# Substitutions in a nanobody modelled against a bacterial nucleoside phosphorylase

The starting design is a 113-residue nanobody set against a bacterial pyrimidine/purine nucleoside phosphorylase. All structures and binding outcomes described here come from prediction, and none from measurement.

Target sequence: MLTSNEYFDGNVKSIGFATHEPGAESASVGVMAPGEYTFTTGKAEEMSVISGRLRVLLPNTSAWQDFGPDAQFSVPGSSSFQVQVEVATAYLCRYLNI

Starting design: QVQLQESGGGLVQAGGSLRLSCAASGNSSFGNLMGWYRQAPGKEREFVAAIFTSGNANYADSVKGRFTISRDNAKNTVYLQMNSLKPEDTAVYYCASGAGRYWGQGTQVTVSS

Computed backbone of the complex, before any changes:
């Protein structure tokens, strides 16, 4: 039902849950502490920022983009993206059925 | 107002082709991931194809090699070229933004044998 996830020595923590949506069957809500992270994707993901700011380098791009509250971006599956976090940032990640 | 409007559906013989279009009104509905799903009567809505702004595309195994998704970012429009159509492709086809954050109304595709 709910899963507890921890990444990067506890600097990123999330709670996973089922969404039962046609486009995404599961999601996680979490917080990233300040730091620099490289995430790998299995399934494609949509990231939504709830509070804070993520500075993100998406695959096949050369420029970092900033995402603040209510901003969203999607990442292909079997890929990776880099994130720079200056203040603790809360997010929703949807795991996409694509 | 966020709206996705599909067009291009219809009746076609097996082996034929159709091209679906989906126009987004309001720039926020045309996201960096756009896609197509379909639903036949009595079945669950299933993934067909999706495309990122970069042009990176994903396809369900059942349509690979027959369907091609493309997008025109200037026109906020996504397309599905459907070739070599089979009766089992008969369904209502739905345009989706963010893999189902927003849905269109659907367009009927009927493939006759």
């Amino acid at each position: 039902m709910l899963t507890s996830n921890e990444y990067f020595d506890g600097n990123v923590k999330s709670i996973g849950f089922a969404t039962h949506e046609p486009g995404a069957e599961s999601a996680s809500v979490g917080v990233m502490a300040p730091g620099e992270y490289t995430f790998t994707t299995g399934k494609a993901e949509e990231m939504s920022v709830i509070s804070g700011r993520l500075r993100v380098l998406l695959p096949n791009t050369s420029a970092w983009q900033d995402f603040g509250p209510d901003a969203q971006f999607s990442v292909p599956g079997s890929s990776s993206f880099q994130v720079q976090v200056e203040v603790a940032t809360a997010y929703l990640c949807r795991y996409l059925n694509i | 107002q966020v709206q996705l409007q599909e067009s291009g559906g219809g009746l076609v013989q097996a082996g034929g082709s159709l091209r679906l279009s989906c126009a987004a009104s309001g720039n926020s509905s045309f996201g960096n991931l756009m896609g197509w799903y379909r639903q036949a009567p009595g079945k669950e809505r299933e993934f067909v194809a999706a495309i990122f702004t970069s042009g990176n595309a994903n396809y369900a195994d059942s349509v690979k090699g027959r369907f091609t998704i493309s997008r025109d970012n200037a026109k906020n429009t996504v397309y599905l070229q459907m070739n070599s159509l089979k009766p089992e492709d008969t369904a209502v086809y739905y345009c989706a933004s963010g893999a189902g954050r927003y849905w269109g109304q659907g367009t009927q595709v009927t493939v006759s044998s």

Each chain is numbered sequentially, without an antibody numbering scheme. The binder's CDR1 meets target Ser74, while CDR2 covers Ser74 to Pro76 and the terminal Ile98. In CDR3, Arg101 forms a salt bridge with target Glu46 but also lies near the like charge of target Arg94. Framework residues touch target Pro22, Gly23 and Ile98.

Each round makes one substitution in the working design, the best sequence up to that point. Substituted residues belong to the binder.

## Round 1: threonine in place of Asn32

Asn32, in CDR1, rests on target Ser74 and hydrogen-bonds to its backbone. Should the binder carry threonine here, its predicted affinity rises, and this variant becomes the working design.

Thr32 keeps the hydrogen bond and packs against target Phe73, probably because it offers a methyl group beside its hydroxyl. Binder Asn58 gains a hydrogen bond to the backbone of target Ile98, and binder Phe52 and Asn56 add packing, while Tyr37 and Ala50 lose theirs.

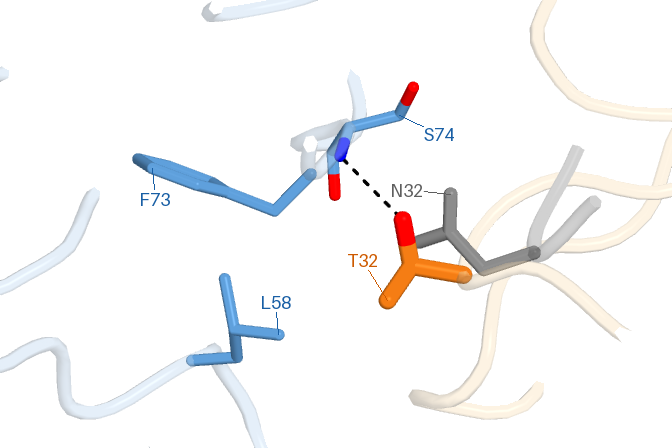
Threonine (orange) in place of Asn32 (gray), with target Leu58, Phe73 and Ser74 (blue). In every panel, a dashed line is a polar contact in that particular model; the text counts only contacts that most of the models share.

## Round 2: glutamate in place of Ala99

Ala99, in CDR3, lies against target Leu96. The binder bearing glutamate is predicted to engage the target far less tightly than the working design does.

No reliable binding arrangement emerges. A carboxylate is plausibly ill suited to a site beside a leucine and near the target's acidic Glu46.

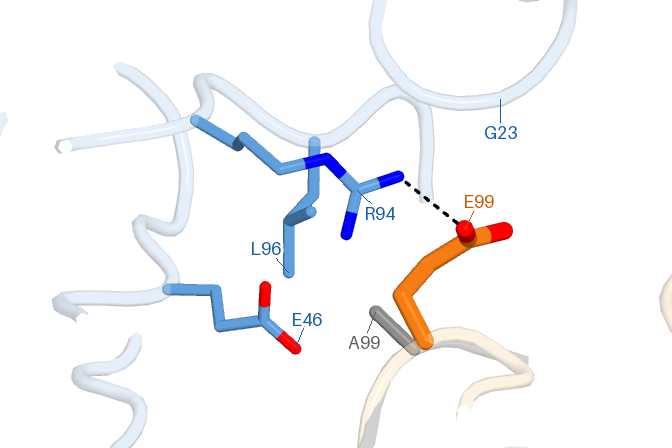
Glutamate in place of Ala99, with target Gly23, Glu46, Arg94 and Leu96.

## Round 3: valine in place of Phe52

Phe52, in CDR2, contacts target Ala44, Ser74, Val75, Pro76 and Ile98. Relative to the working design, valine is predicted to disfavor complex formation strongly.

The variant cannot be placed on the target with confidence. Valine is hydrophobic but probably too short to span the patch that the ring covers.

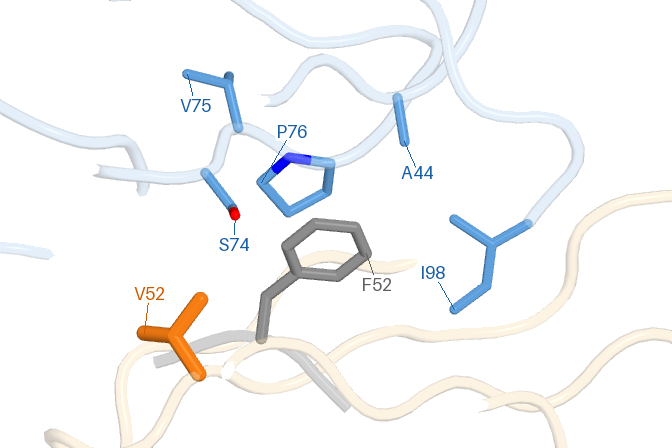
Valine in place of Phe52, with target Ala44, Ser74, Val75, Pro76 and Ile98.

## Round 4: isoleucine in place of Leu33

Leu33, in CDR1, sits against target Ser74 and Ile98. With isoleucine here, the binder's modelled grip loosens.

Ile33 retains both partners and reaches target Leu96, but binder Thr32 and Asn58 lose their hydrogen bonds to the target backbone. Branching closer to the main chain may shift the binder enough to break them, a cost that the extra packing apparently does not repay.

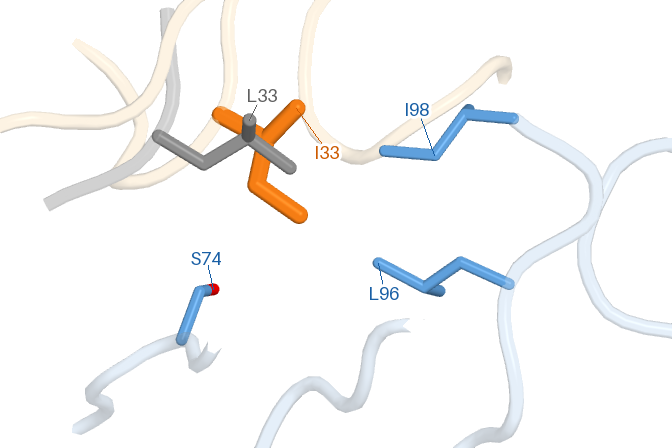
Isoleucine in place of Leu33, with target Ser74, Leu96 and Ile98.

## Round 5: tyrosine in place of Phe52

This substitution adds a hydroxyl to the ring lying between target Ala44, Pro76 and Ile98. It is predicted to be highly detrimental to binding.

The position of the binder becomes uncertain. Aromatic character alone seems insufficient, perhaps because this largely nonpolar patch offers the hydroxyl neither room nor a partner.

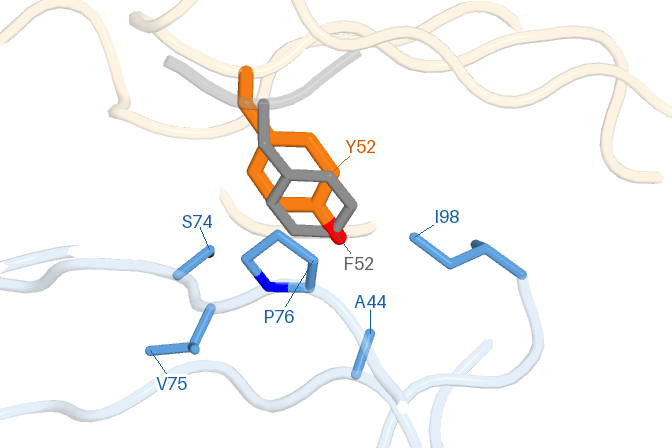
Tyrosine in place of Phe52, with target Ala44, Ser74, Val75, Pro76 and Ile98.

## Round 6: threonine in place of Phe52

A small polar residue replaces the ring that covers target Ser74 to Pro76. Should the binder carry this threonine, its computed affinity falls sharply.

No dependable complex is obtained. Threonine resembles valine in shape and likely leaves the same surface uncovered.

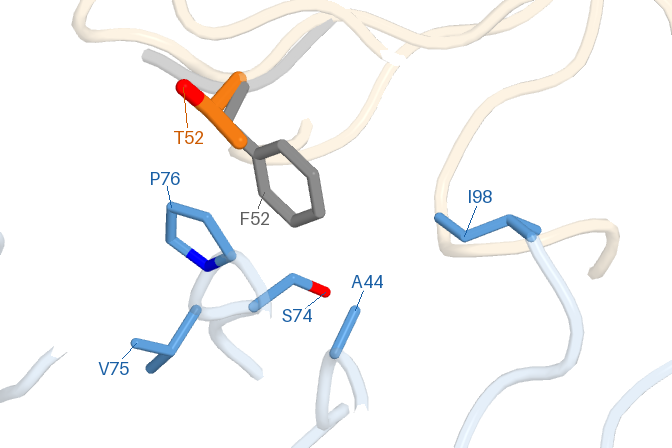
Threonine in place of Phe52, laid onto the earlier design's pose, with target Ala44, Ser74, Val75, Pro76 and Ile98.

## Round 7: lysine in place of Phe52

Here a flexible, charged chain replaces the ring beside target Val75 and Ile98. The binder bearing lysine is expected to engage the target much less tightly.

Its placement is again unresolved. Lysine has length but no flat face, and its charge would probably be costly to bury. Together, the variants suggest a site that selects for both shape and nonpolarity.

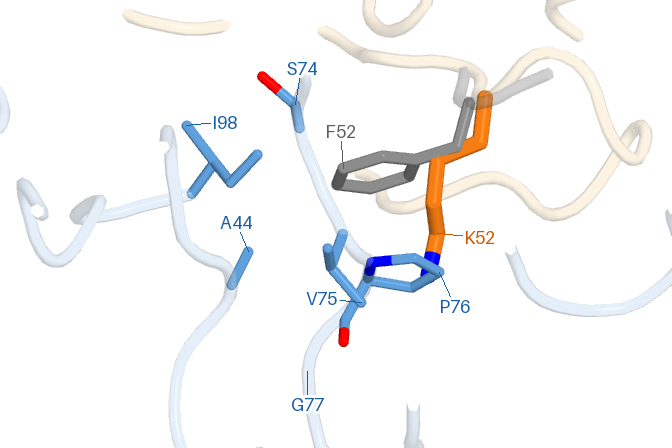
Lysine in place of Phe52, laid onto the earlier design's pose, with target Ala44, Ser74 to Gly77, and Ile98.

## Round 8: tyrosine in place of Thr32

Thr32 touches target Phe73 and hydrogen-bonds to the Ser74 backbone. Relative to the working design, tyrosine seems in the prediction to disfavor complex formation greatly.

Tyr32 packs on target Leu58, Phe67 and Phe73 and bonds to Gln65, but the Ser74 bond disappears. Asparagine and threonine both make that bond, which suggests that a short polar group matters more here than broad packing.

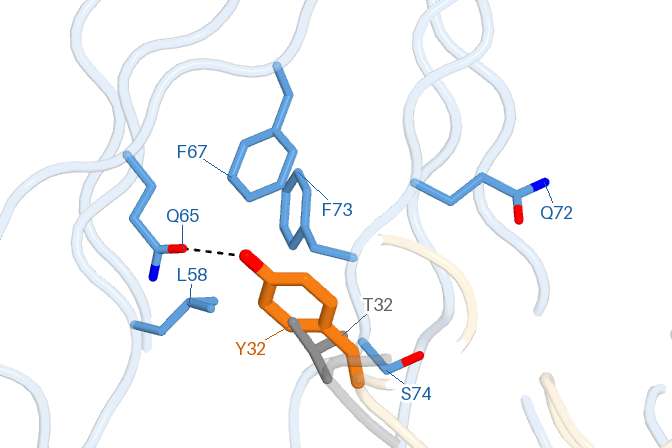
Tyrosine in place of Thr32, with target Leu58, Gln65, Phe67, Gln72, Phe73 and Ser74.

## Round 9: aspartate in place of Gly98

The binder's Gly98, in CDR3, only grazes target Glu46 and Arg94. With aspartate here, the predicted grip is greatly loosened.

Asp98 packs against and hydrogen-bonds to target Gln72. However, it brings a negative charge near Glu46 and removes glycine's backbone freedom, and either could outweigh the new bond.

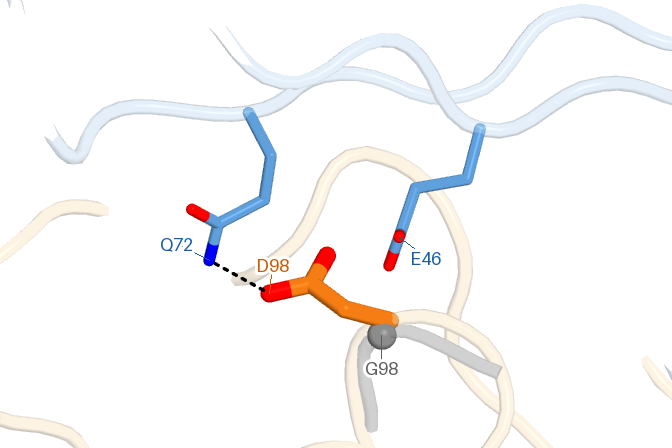
Aspartate in place of Gly98, with target Glu46 and Gln72.

## Round 10: phenylalanine in place of Leu33

Leu33 bridges target Ser74 and Ile98. Applied to this binder, phenylalanine is predicted to be severely detrimental to binding.

The model settles on no convincing complex. The ring may be too bulky, and the isoleucine result likewise suggests a space closely fitted to leucine.

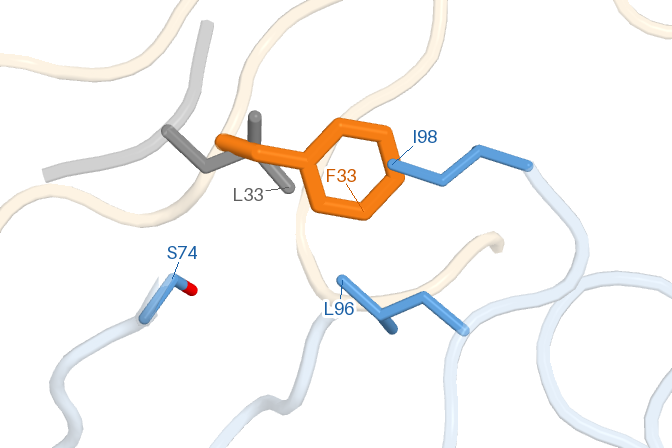
Phenylalanine in place of Leu33, with target Ser74, Leu96 and Ile98.

## Round 11: aspartate in place of Asn58

Asn58, in CDR2, leans on target Ile98 and hydrogen-bonds to its backbone. Should the binder carry aspartate, its predicted affinity falls.

Asp58 preserves the packing but not the bond. The likely reason is that aspartate cannot donate a hydrogen bond as the amide does, and its charge may also repel the target's terminal carboxylate.

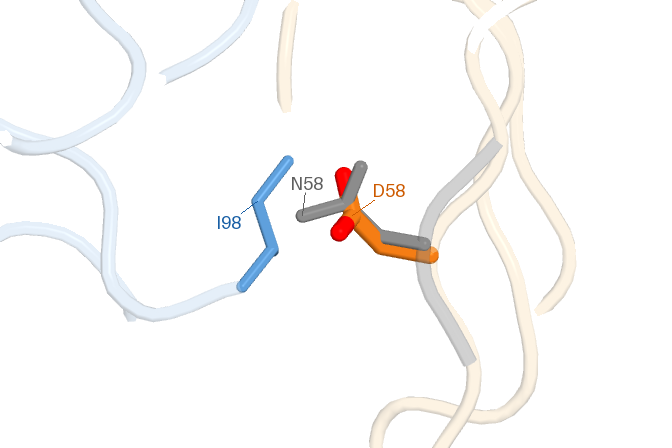
Aspartate in place of Asn58, with target Ile98.

## Round 12: alanine in place of Gly98

This substitution adds a methyl group where the binder skims target Glu46 and Arg94. The binder bearing alanine is modelled as engaging the target less tightly than the working design does.

Ala98 makes only glancing contacts, and binder Arg101 leaves target Gln72. Since even an uncharged side chain carries a cost, the loop may need glycine's small size or flexibility.

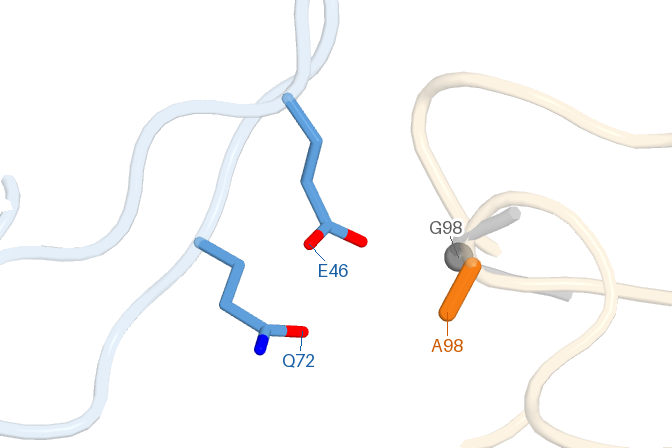
Alanine in place of Gly98, with target Glu46 and Gln72.

## Round 13: tyrosine in place of Ala99

Ala99 packs only against target Leu96. Tyrosine seems to leave predicted complex formation essentially unaffected, and the working design retains alanine.

Tyr99 spreads over target Gly23, Ala24, Leu96 and Ile98 and hydrogen-bonds to the Gly23 backbone. These added contacts bring no evident gain, but they show room for bulk, so glutamate's effect probably reflects its charge.

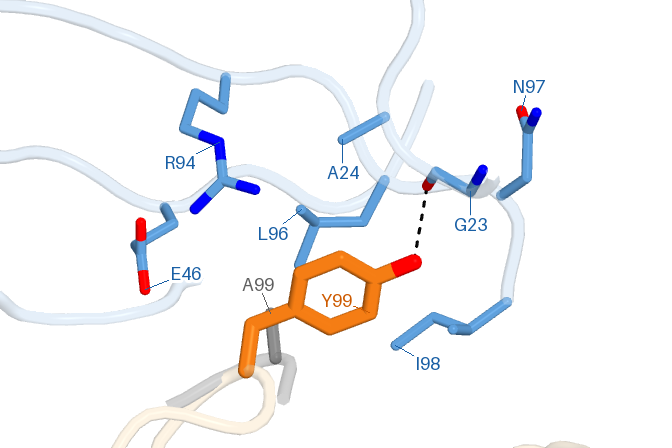
Tyrosine in place of Ala99, with target residues including Gly23, Ala24, Leu96 and Ile98.

## Round 14: valine in place of Thr53

Thr53, in CDR2, makes marginal contact with target Thr61. With valine here, the computed grip tightens, and the substitution joins Thr32 in the working design.

Val53 lightly brushes target Leu58 and Thr61, and the backbone of binder Ser54 gains a hydrogen bond to target Asn60. Exchanging a hydroxyl for a methyl may seat the loop better. The bond alone is an incomplete explanation, since it also appears with Tyr99.

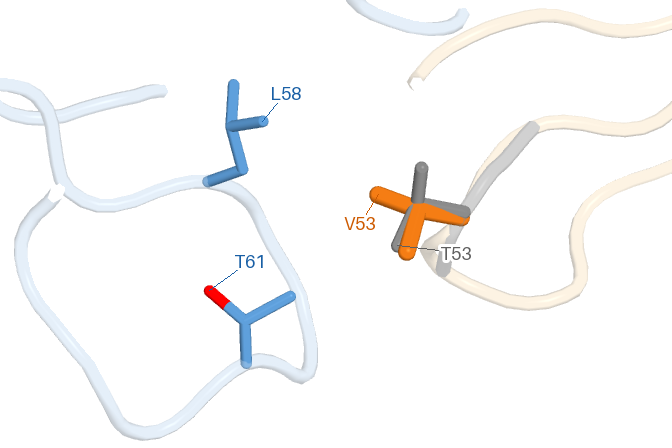
Valine in place of Thr53, with target Leu58 and Thr61.

## Round 15: serine in place of Phe30

Phe30, in CDR1, has no persistent contact with the target. Applied to this binder, serine is predicted to be detrimental to binding.

Ser30 hydrogen-bonds to target Gln65, and the backbones of binder Gly31 and Leu33 bond to target Ser74. Meanwhile, Thr32 loses its own Ser74 bond and its packing on target Leu58 and Phe73. The phenylalanine may therefore support the loop shape that positions Thr32.

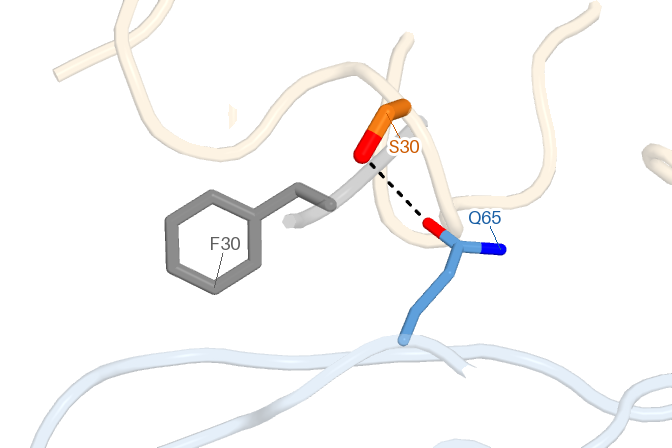
Serine in place of Phe30, with target Gln65 and the old binder laid onto the new pose.

## Round 16: phenylalanine in place of Gly31

Gly31, also in CDR1, has no lasting partner on the target. Should the binder carry phenylalanine, its expected affinity rises, and the substitution is carried forward.

Phe31 makes no stable contact either. Instead, binder Asn27 and Ser29 hydrogen-bond to the backbones of target Asp70 and Gln72, respectively, and Ser29 packs on Ala71. Binder Arg101 gives up its contacts with target Glu46, Ser48 and Gln72, including the salt bridge. The benefit appears indirect, possibly arising from a reshaped CDR1.

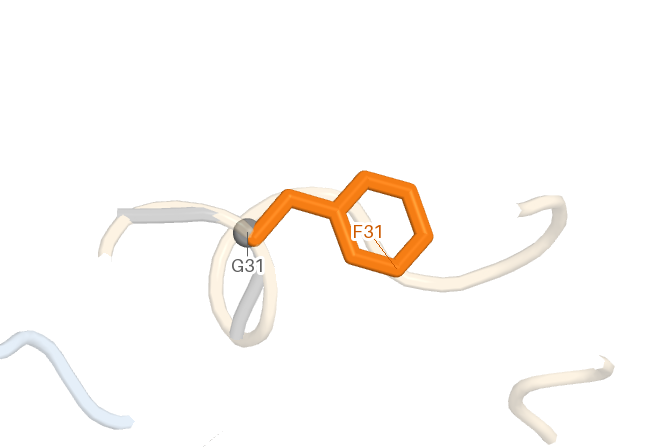
Phenylalanine in place of Gly31, with no target residue close enough to be drawn.

## Round 17: tyrosine in place of Gly98

Gly98 now lies in faint contact with target Glu46 and Gln72. The binder bearing tyrosine is predicted to engage the target far less tightly.

Tyr98 packs on both residues and hydrogen-bonds to target Ser48, while binder Ser29 loses its bond to the Gln72 backbone. As with alanine and aspartate, a side chain here probably disturbs how the binder sits.

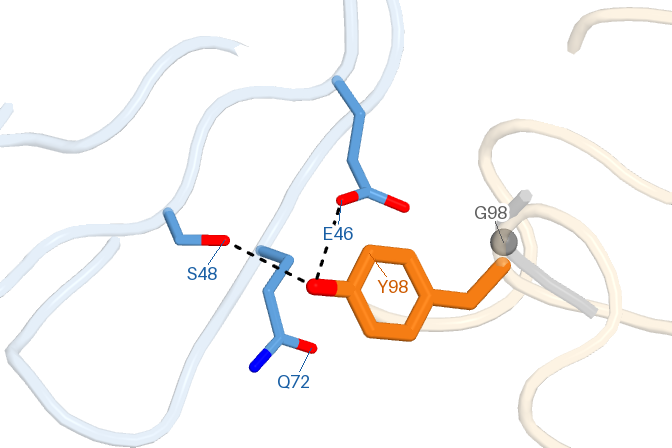
Tyrosine in place of Gly98, with target Glu46, Ser48 and Gln72.

## The design with Phe31, Thr32 and Val53

The best design overall is that of round 16. It is predicted to bind far better than the starting design, with a confidently modelled interface.

Final design: QVQLQESGGGLVQAGGSLRLSCAASGNSSFFTLMGWYRQAPGKEREFVAAIFVSGNANYADSVKGRFTISRDNAKNTVYLQMNSLKPEDTAVYYCASGAGRYWGQGTQVTVSS

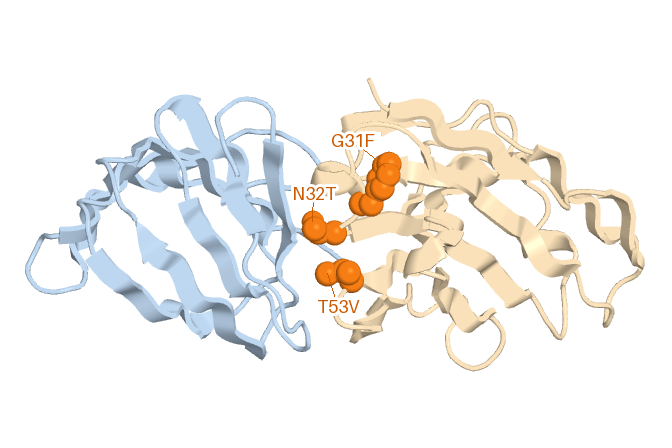
The final complex, with the target in pale blue, the binder in pale orange and the side chains that differ from the start as orange spheres.

## What the target asks of a binder

The predictions favor a binder that hydrogen-bonds to the target's backbone at Asp70, Gln72, Ser74 and Ile98 while covering the adjacent nonpolar surface. Binder position 52 calls for phenylalanine over target Ala44, Val75, Pro76 and Ile98, and position 33 for leucine between target Ser74 and Ile98. Position 32 suits threonine, which combines a backbone bond with packing, and position 58 suits the donating amide of asparagine. Phenylalanines at binder positions 30 and 31 and valine at 53 are also favored, apparently through loop shape.

The predictions argue against replacing the binder's Phe52 or Leu33, even with close relatives, against bulk at position 32, and against acidic residues at positions 58, 98 and 99. Position 99 tolerates alanine or tyrosine, whereas position 98 does best as glycine. Added contacts are not favored when they displace the side-chain hydrogen bonds that hold the binder to the target's backbone.